# Side-chain changes in a minibinder for ribosomal protein bS16

The target was the bacterial small ribosomal subunit protein bS16.

Target sequence: MPVRIRLQRAGRRNRPFYRVVVADSRSPRDGKYIEKIGYYDPIPDPAVIVIDEEKALKWLLIGAEPTDTVRSLLRKVGVWAKFAAIRDAREAERKRRKRQKKLAKAQAQQGGTVEAEQTAQPASDQTVQNTVQENQ

Starting binder sequence: GLSEKEKREILAVLDAKADSLYAQGLAVLVNMQRYGANKKKMAKANSLYDQHDEVMAQAEEVRRN

Predicted structure:
Amino acid sequence: MPVRIRLQRAGRRNRPFYRVVVADSRSPRDGKYIEKIGYYDPIPDPAVIVIDEEKALKWLLIGAEPTDTVRSLLRKVGVWAKFAAIRDAREAERKRRKRQKKLAKAQAQQGGTVEAEQTAQPASDQTVQNTVQENQ
Amino acid sequence: GLSEKEKREILAVLDAKADSLYAQGLAVLVNMQRYGANKKKMAKANSLYDQHDEVMAQAEEVRRN
Repeated sequence: MPVRIRLQRAGRRNRPFYRVVVADSRSPRDGKYIEKIGYYDPIPDPAVIVIDEEKALKWLLIGAEPTDTVRSLLRKVGVWAKFAAIRDAREAERKRRKRQKKLAKAQAQQGGTVEAEQTAQPASDQTVQNTVQENQ
Repeated sequence: GLSEKEKREILAVLDAKADSLYAQGLAVLVNMQRYGANKKKMAKANSLYDQHDEVMAQAEEVRRN
């Protein structure tokens, strides 16, 4: 079920501010949302960006997709970097487990005899004799 | 329903309350941005903006009747 993290416009007509919300992607932009995770007010200088890091990480790790604007905000406050580190560490662990399973399967297919694979001396090119016929 | 005069009077009160809640919420957000967030400040900001949302909903109900 697609879940987005997006900006919900709020405030009165001449004083916009935004909530950073988690919502079903089928909901209207300014309609119902599942959870409020932060605020973005562009009017102050500098702009005010406050994001509940714990909630944001929770939803990102579940698979919620931020809009491009929200991703930019998440980068500015450092949440995106934390999320990316966790995601990358999990992917690296999955790749490691996959390689271990592949090796274990290959080892089991060799019949369990661990000495079955003897030397694979690659073709060795050995400079056995260097002739000194080239004199400078 | 409400008369137009009654609506204007009620909306003036609700709009003033919404403006006050917005200003208080923004002050908390600026503080968190400058001095660091914590659970207490975040809960205060959430409460102020939830109250702001409720006041805005009341104003919208008055506009509809």

Binding was never measured; all structures and outcomes described here were computed predictions.

## Trial 1: p.Met42Trp

The predicted interaction with the target benefited from p.Met42Trp, and this variant became the working design. Methionine, in the binder's second helix, had rested on the target's Val50 and Asp52. Tryptophan kept these contacts and extended over Gly38, Tyr39 and Ile51. Its broad ring probably covered this strand surface more fully, outweighing a lost hydrogen bond from binder Gln33 to the target's Ile49 backbone.

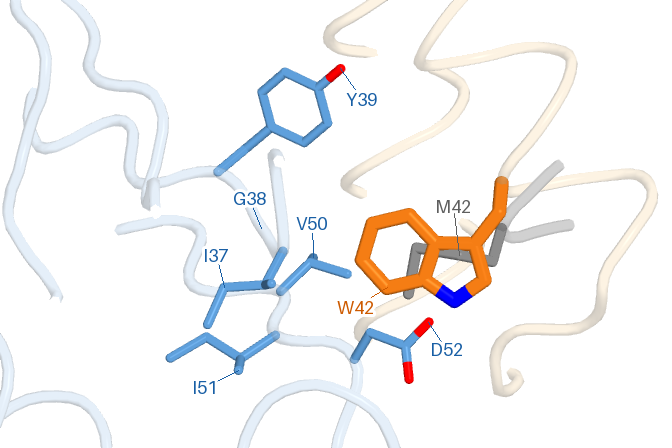
The p.Met42Trp site with target Gly38, Tyr39, Val50, Ile51 and Asp52, showing the old side chain in gray, the new in orange and target residues in blue. In every panel, a dashed line is a polar contact in that particular model; the text counts only contacts that most of the models share.

## Trial 2: p.Leu26Tyr

The outcome of p.Leu26Tyr was a predicted loss of binding, so leucine stayed. In the first helix, leucine had lain against target Asp41, Pro44 and Val48. Tyrosine hydrogen-bonded to Asp41 and reached Phe17 but left Pro44 and Val48, while binder Leu29 lost target Val48 and Val50. The larger ring may have fitted this nonpolar patch poorly.

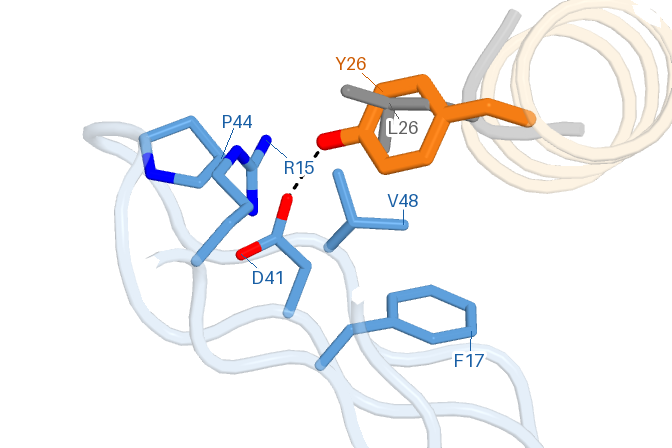
The p.Leu26Tyr site with target Phe17, Asp41, Pro44 and Val48.

## Trial 3: p.Asp19Glu

In the model, p.Asp19Glu appeared to leave the binder worse at binding, and it was discarded. The first-helix aspartate had formed salt bridges with target loop residues Arg12 and Arg15. Glutamate retained only Arg12, and binder His52 lost contact with target Phe17. With charge unchanged, the extra length was the likely difficulty.

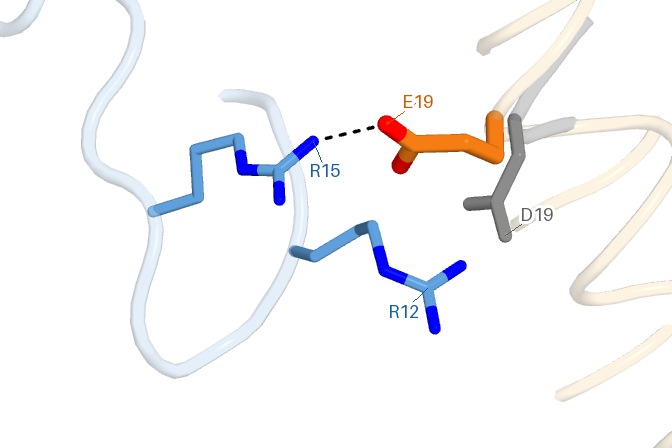
The p.Asp19Glu site with target Arg12 and Arg15.

## Trial 4: p.Asn46Asp

The modelled interaction benefited from p.Asn46Asp, which joined the working design. Aspartate preserved this second-helix position's hydrogen bond to target Tyr39 and added a salt bridge to Lys36. Binder Asp50 switched from Lys36 to target Arg19, and binder Gln33 regained its bond to the Ile49 backbone. Adding charge without bulk apparently served this basic region well.

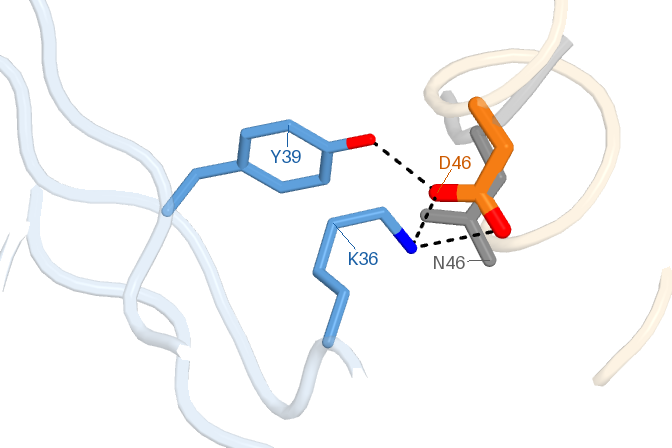
The p.Asn46Asp site with target Lys36 and Tyr39.

## Trial 5: p.Asn31Asp + p.His52Tyr

Together, p.Asn31Asp + p.His52Tyr produced no real change in predicted binding, and neither was kept. Position 31, in the first helix, had no stable target contact in either form. In the second helix, Tyr52 retained histidine's contact with target Phe17 and added Gly11. Possibly offsetting this, binder Asp19 lost its bridge to target Arg15, and binder Arg63 approached the similarly charged target Arg12.

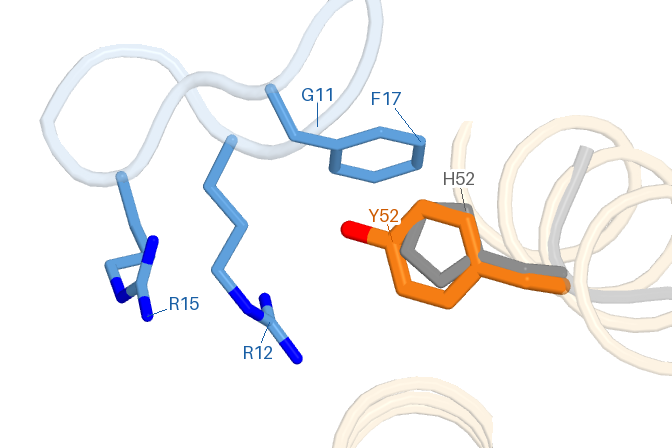
The p.His52Tyr site with target Gly11, Arg12, Arg15 and Phe17.

## Trial 6: p.Gly1Ser + p.Leu26Tyr

The p.Gly1Ser + p.Leu26Tyr variant appeared much worse at binding in the model and was set aside. Neither terminal residue engaged the target consistently, and tyrosine this time kept leucine's contacts with target Asp41, Pro44 and Val48. Elsewhere, binder Asp15 lost a backbone hydrogen bond with target Arg12, Asp19 its bridge to Arg15, and Tyr22 its packing against Asp41. Trial 2 cast suspicion on Tyr26, although the serine's contribution was not isolated.

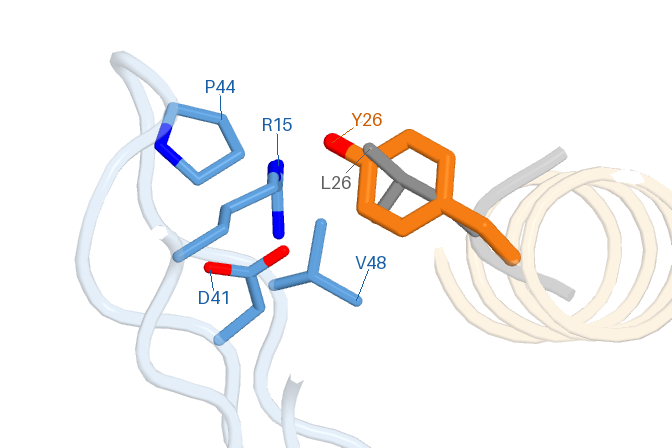
The p.Leu26Tyr site with target Asp41, Pro44 and Val48.

## Trial 7: p.Asp19Tyr + p.Asp50Pro

The predicted interaction suffered greatly with p.Asp19Tyr + p.Asp50Pro, and both aspartates were retained. Binder Tyr19 made no lasting contact where aspartate had bridged target Arg12 and Arg15. Pro50 only grazed target Arg19, formerly a salt-bridge partner. Removing these charges and placing proline in the second helix could each have been costly, but their effects could not be separated.

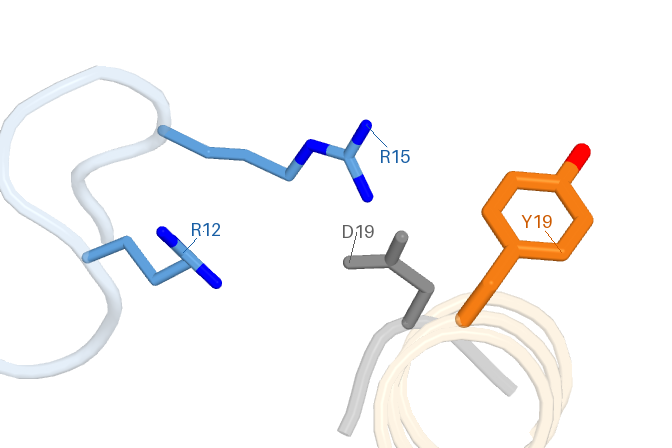
The p.Asp19Tyr site with target Arg12 and Arg15.

## Trial 8: p.Leu26Phe + p.Trp42Asp

The outcome of p.Leu26Phe + p.Trp42Asp was a large predicted loss of binding, and the pair was rejected. The binder could not be placed reliably, so no new contacts could be described. Aspartate replaced a broad ring with a small charged group near the acidic target Asp52, while phenylalanine added bulk to the position facing Pro44 and Val48. Either might have been responsible.

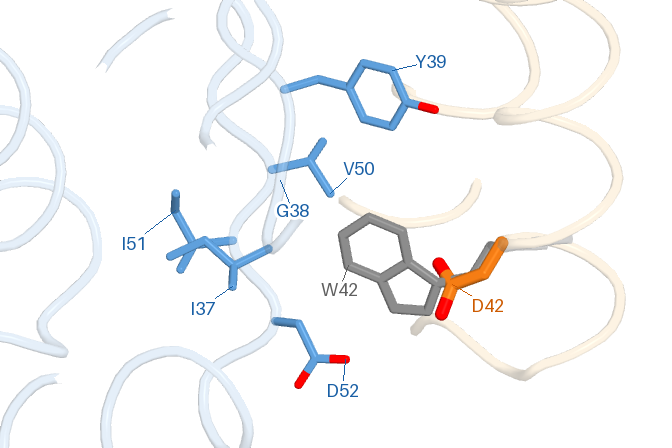
The p.Trp42Asp site with target Gly38, Tyr39, Val50, Ile51 and Asp52.

## Trial 9: p.Asp53Glu

In the model, p.Asp53Glu left the binder no better or worse at binding, and it was not adopted. The longer second-helix side chain exchanged a salt bridge with target Arg19 for a hydrogen bond to the Gly11 backbone. Binder Asp50 still paired with Arg19, perhaps making the exchange inexpensive.

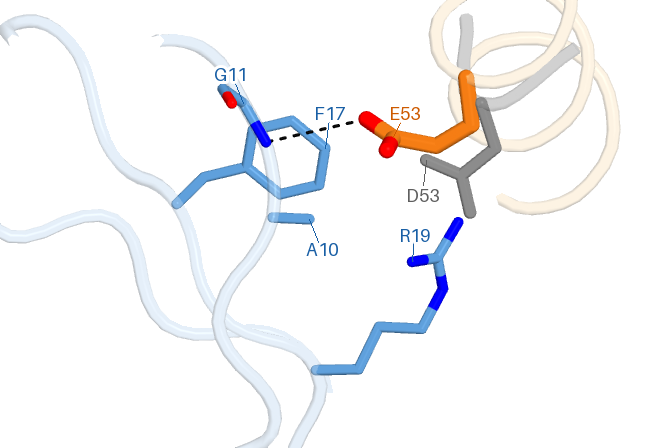
The p.Asp53Glu site with target Gly11 and Arg19.

## Trial 10: p.Gln33Met

The computed interaction suffered severely with p.Gln33Met, so glutamine remained. Both side chains lay against target Val48 from the first helix, but only glutamine hydrogen-bonded to the Ile49 backbone. Binder Tyr22 also lost its packing against target Asp41. The result suggested that the strand's backbone needed a polar partner, which methionine could not supply despite its similar size.

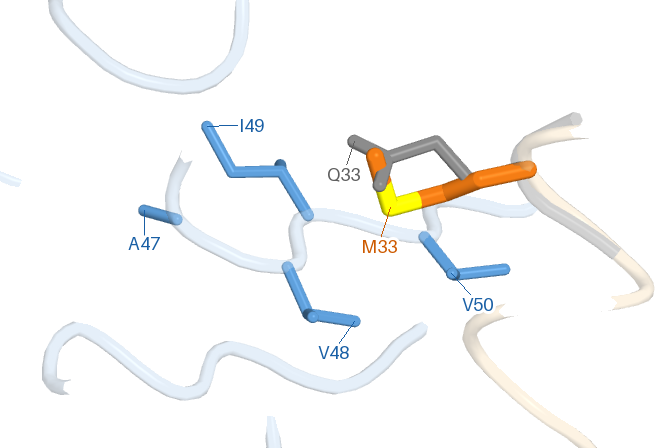
The p.Gln33Met site with target Ala47, Val48, Ile49 and Val50.

## Trial 11: p.His52Tyr

Alone, p.His52Tyr brought no real change in predicted binding and was not kept. Tyrosine again added target Gly11 to the existing Phe17 contact. Target Arg15 lost its bridge to binder Asp19 but gained a hydrogen bond from binder Tyr22, which no longer packed against Asp41. These exchanges apparently balanced.

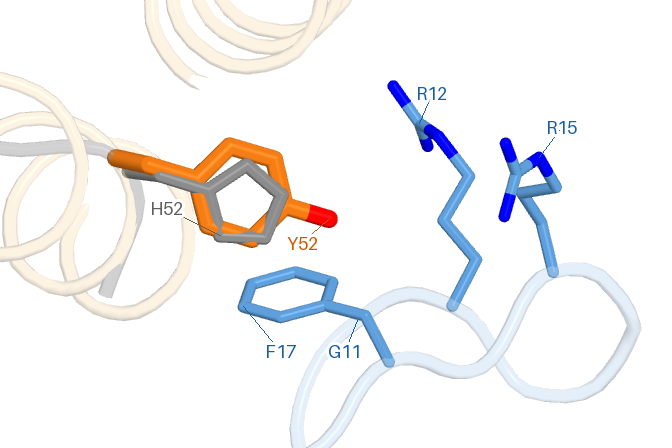
The p.His52Tyr site with target Gly11, Arg15 and Phe17.

## Trial 12: p.Asp15Lys + p.His52Ile

In the model, p.Asp15Lys + p.His52Ile left the binder better at binding, and both entered the working design. First-helix Lys15 still lay against target Arg12, but lost aspartate's salt bridge and backbone hydrogen bond and brought like charges together. Ile52 maintained contact with target Phe17.

Binder Tyr22 left target Asp41 and hydrogen-bonded to the backbones of Arg12 and Arg15, while binder Met56 reached Gly11 and Asp19 lost its Arg15 bridge. A better fit along this loop may have outweighed the electrostatic cost, but the contacts did not clearly explain the gain, and neither change was tested alone.

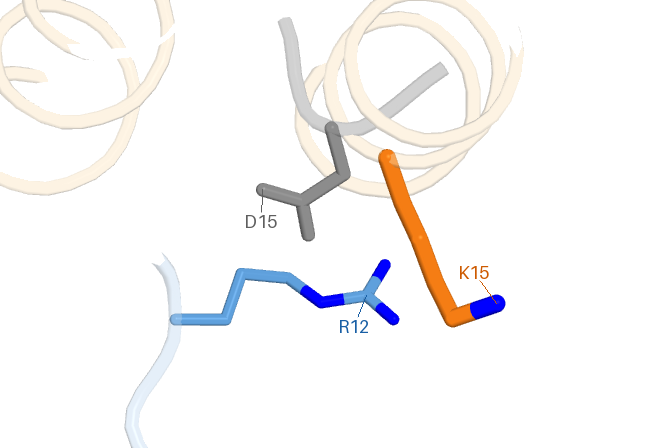
The p.Asp15Lys site with target Arg12.

## Trial 13: p.Tyr22Gln

The predicted interaction was essentially unaffected by p.Tyr22Gln, which was not adopted. The first-helix tyrosine had packed against target Arg12, Arg15 and Phe17, besides bonding to the loop backbone. Glutamine retained only the packing against Arg15, suggesting that the other contacts contributed little.

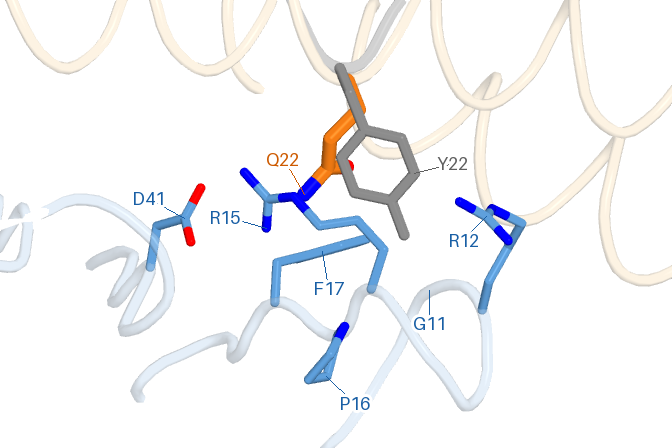
The p.Tyr22Gln site with target Arg12, Arg15 and Phe17.

## Trial 14: p.Tyr22Phe

The outcome of p.Tyr22Phe was no real change in modelled binding, and tyrosine stayed. Phenylalanine packed against target Arg15 and Phe17 but, lacking the hydroxyl, made no backbone hydrogen bonds. Both it and binder Lys15 lost their packing against Arg12. The hydroxyl again seemed dispensable.

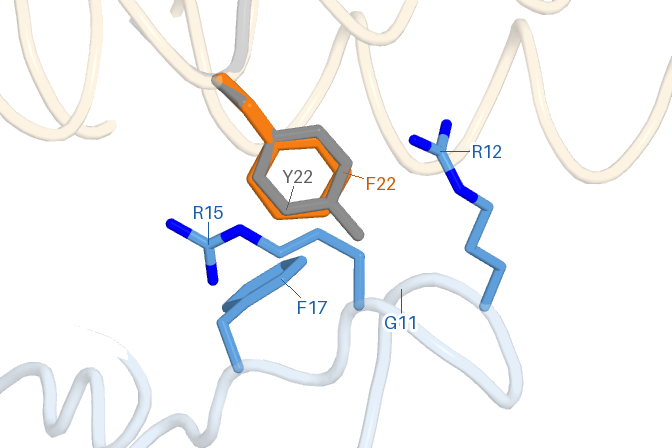
The p.Tyr22Phe site with target Arg12, Arg15 and Phe17.

## Trial 15: p.Asp50Glu

With p.Asp50Glu, the modelled binder appeared no better or worse at binding, so the working design stood. Glutamate made only marginal contact with target Arg19, which aspartate had bridged. Binder Asp53 still engaged that arginine, and together with trial 9 this suggested that either aspartate could cover for the other.

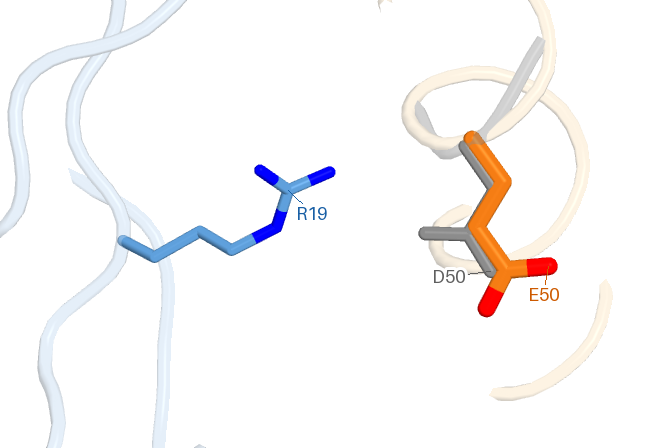
The p.Asp50Glu site with target Arg19.

## Trial 16: p.Tyr22Ile

The computed interaction was largely unaffected by p.Tyr22Ile, which was not carried forward. Of tyrosine's contacts, isoleucine kept only the packing against target Arg15, while binder Ala18 came to rest on target Arg12. Aromatic, polar and branched side chains all touched Arg15, which may have been enough at this position.

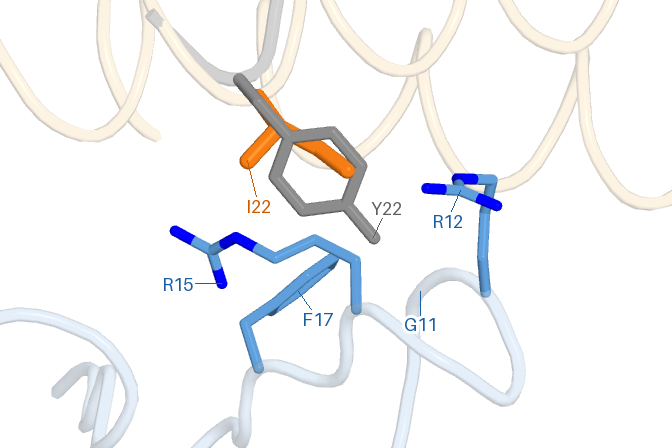
The p.Tyr22Ile site with target Arg12, Arg15 and Phe17.

## Trial 17: p.Gln33Met

Applied to the updated working design, p.Gln33Met caused a large predicted loss of binding and was rejected. Methionine touched target Val48 but gave up the hydrogen bond to the Ile49 backbone, and binder Lys15 lost its packing against target Arg12. The missing hydrogen bond was common to both backgrounds, strengthening the inference that this position needed a polar group.

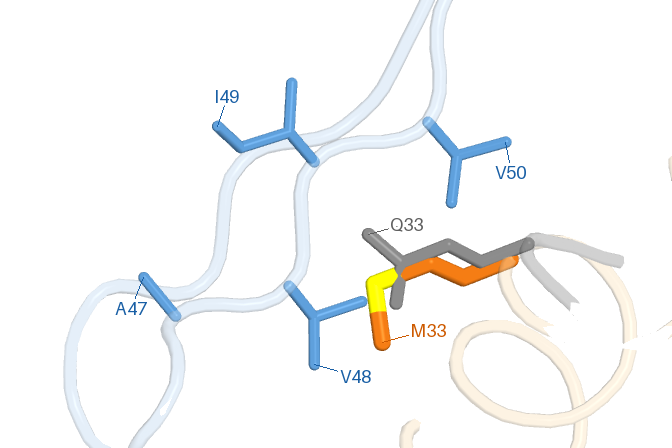
The p.Gln33Met site with target Val48 and Ile49.

## The final design

The best design, reached in trial 12, carried p.Asp15Lys + p.Met42Trp + p.Asn46Asp + p.His52Ile. It was predicted to bind far better than the starting design, with a confidently modelled interface.

Final binder sequence: GLSEKEKREILAVLKAKADSLYAQGLAVLVNMQRYGANKKKWAKADSLYDQIDEVMAQAEEVRRN

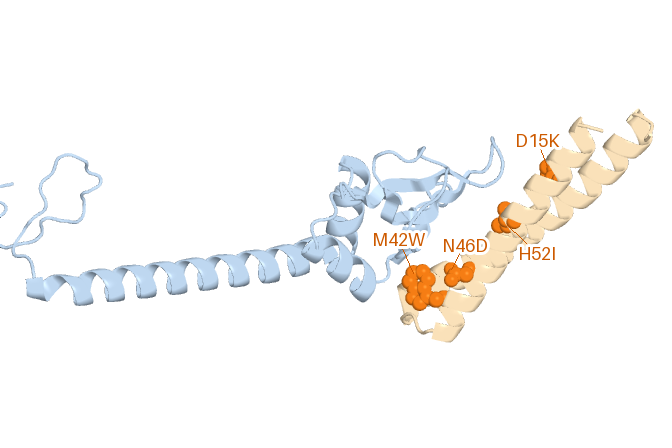
The whole final complex, with the target in pale blue, the binder in pale orange and side chains differing from the start as orange spheres.

## What the target wants from a binder

The predictions favored nonpolar coverage of the target's strands: a broad tryptophan at binder position 42 over Gly38, Tyr39, Val50 and Ile51, and leucine at 26 against Pro44 and Val48. Binder Leu29, Met32 and Tyr49 also covered the strands but were never varied. Polar needs were specific, with glutamine preferred at 33 for the target's Ile49 backbone, aspartate at 46 for Lys36 and Tyr39, and a short acid at 19 beside Arg12.

Binder position 22 tolerated varied side chains, and either 50 or 53 accepted glutamate while the other remained aspartate. Lys15 and Ile52 were supported only as a pair. The predictions argued against tyrosine at 26, glutamate at 19 and especially methionine at 33. They also strongly disfavored Phe26 with Asp42 and Tyr19 with Pro50, pairs that removed the large nonpolar side chain over the strands or the acids facing the target's arginines.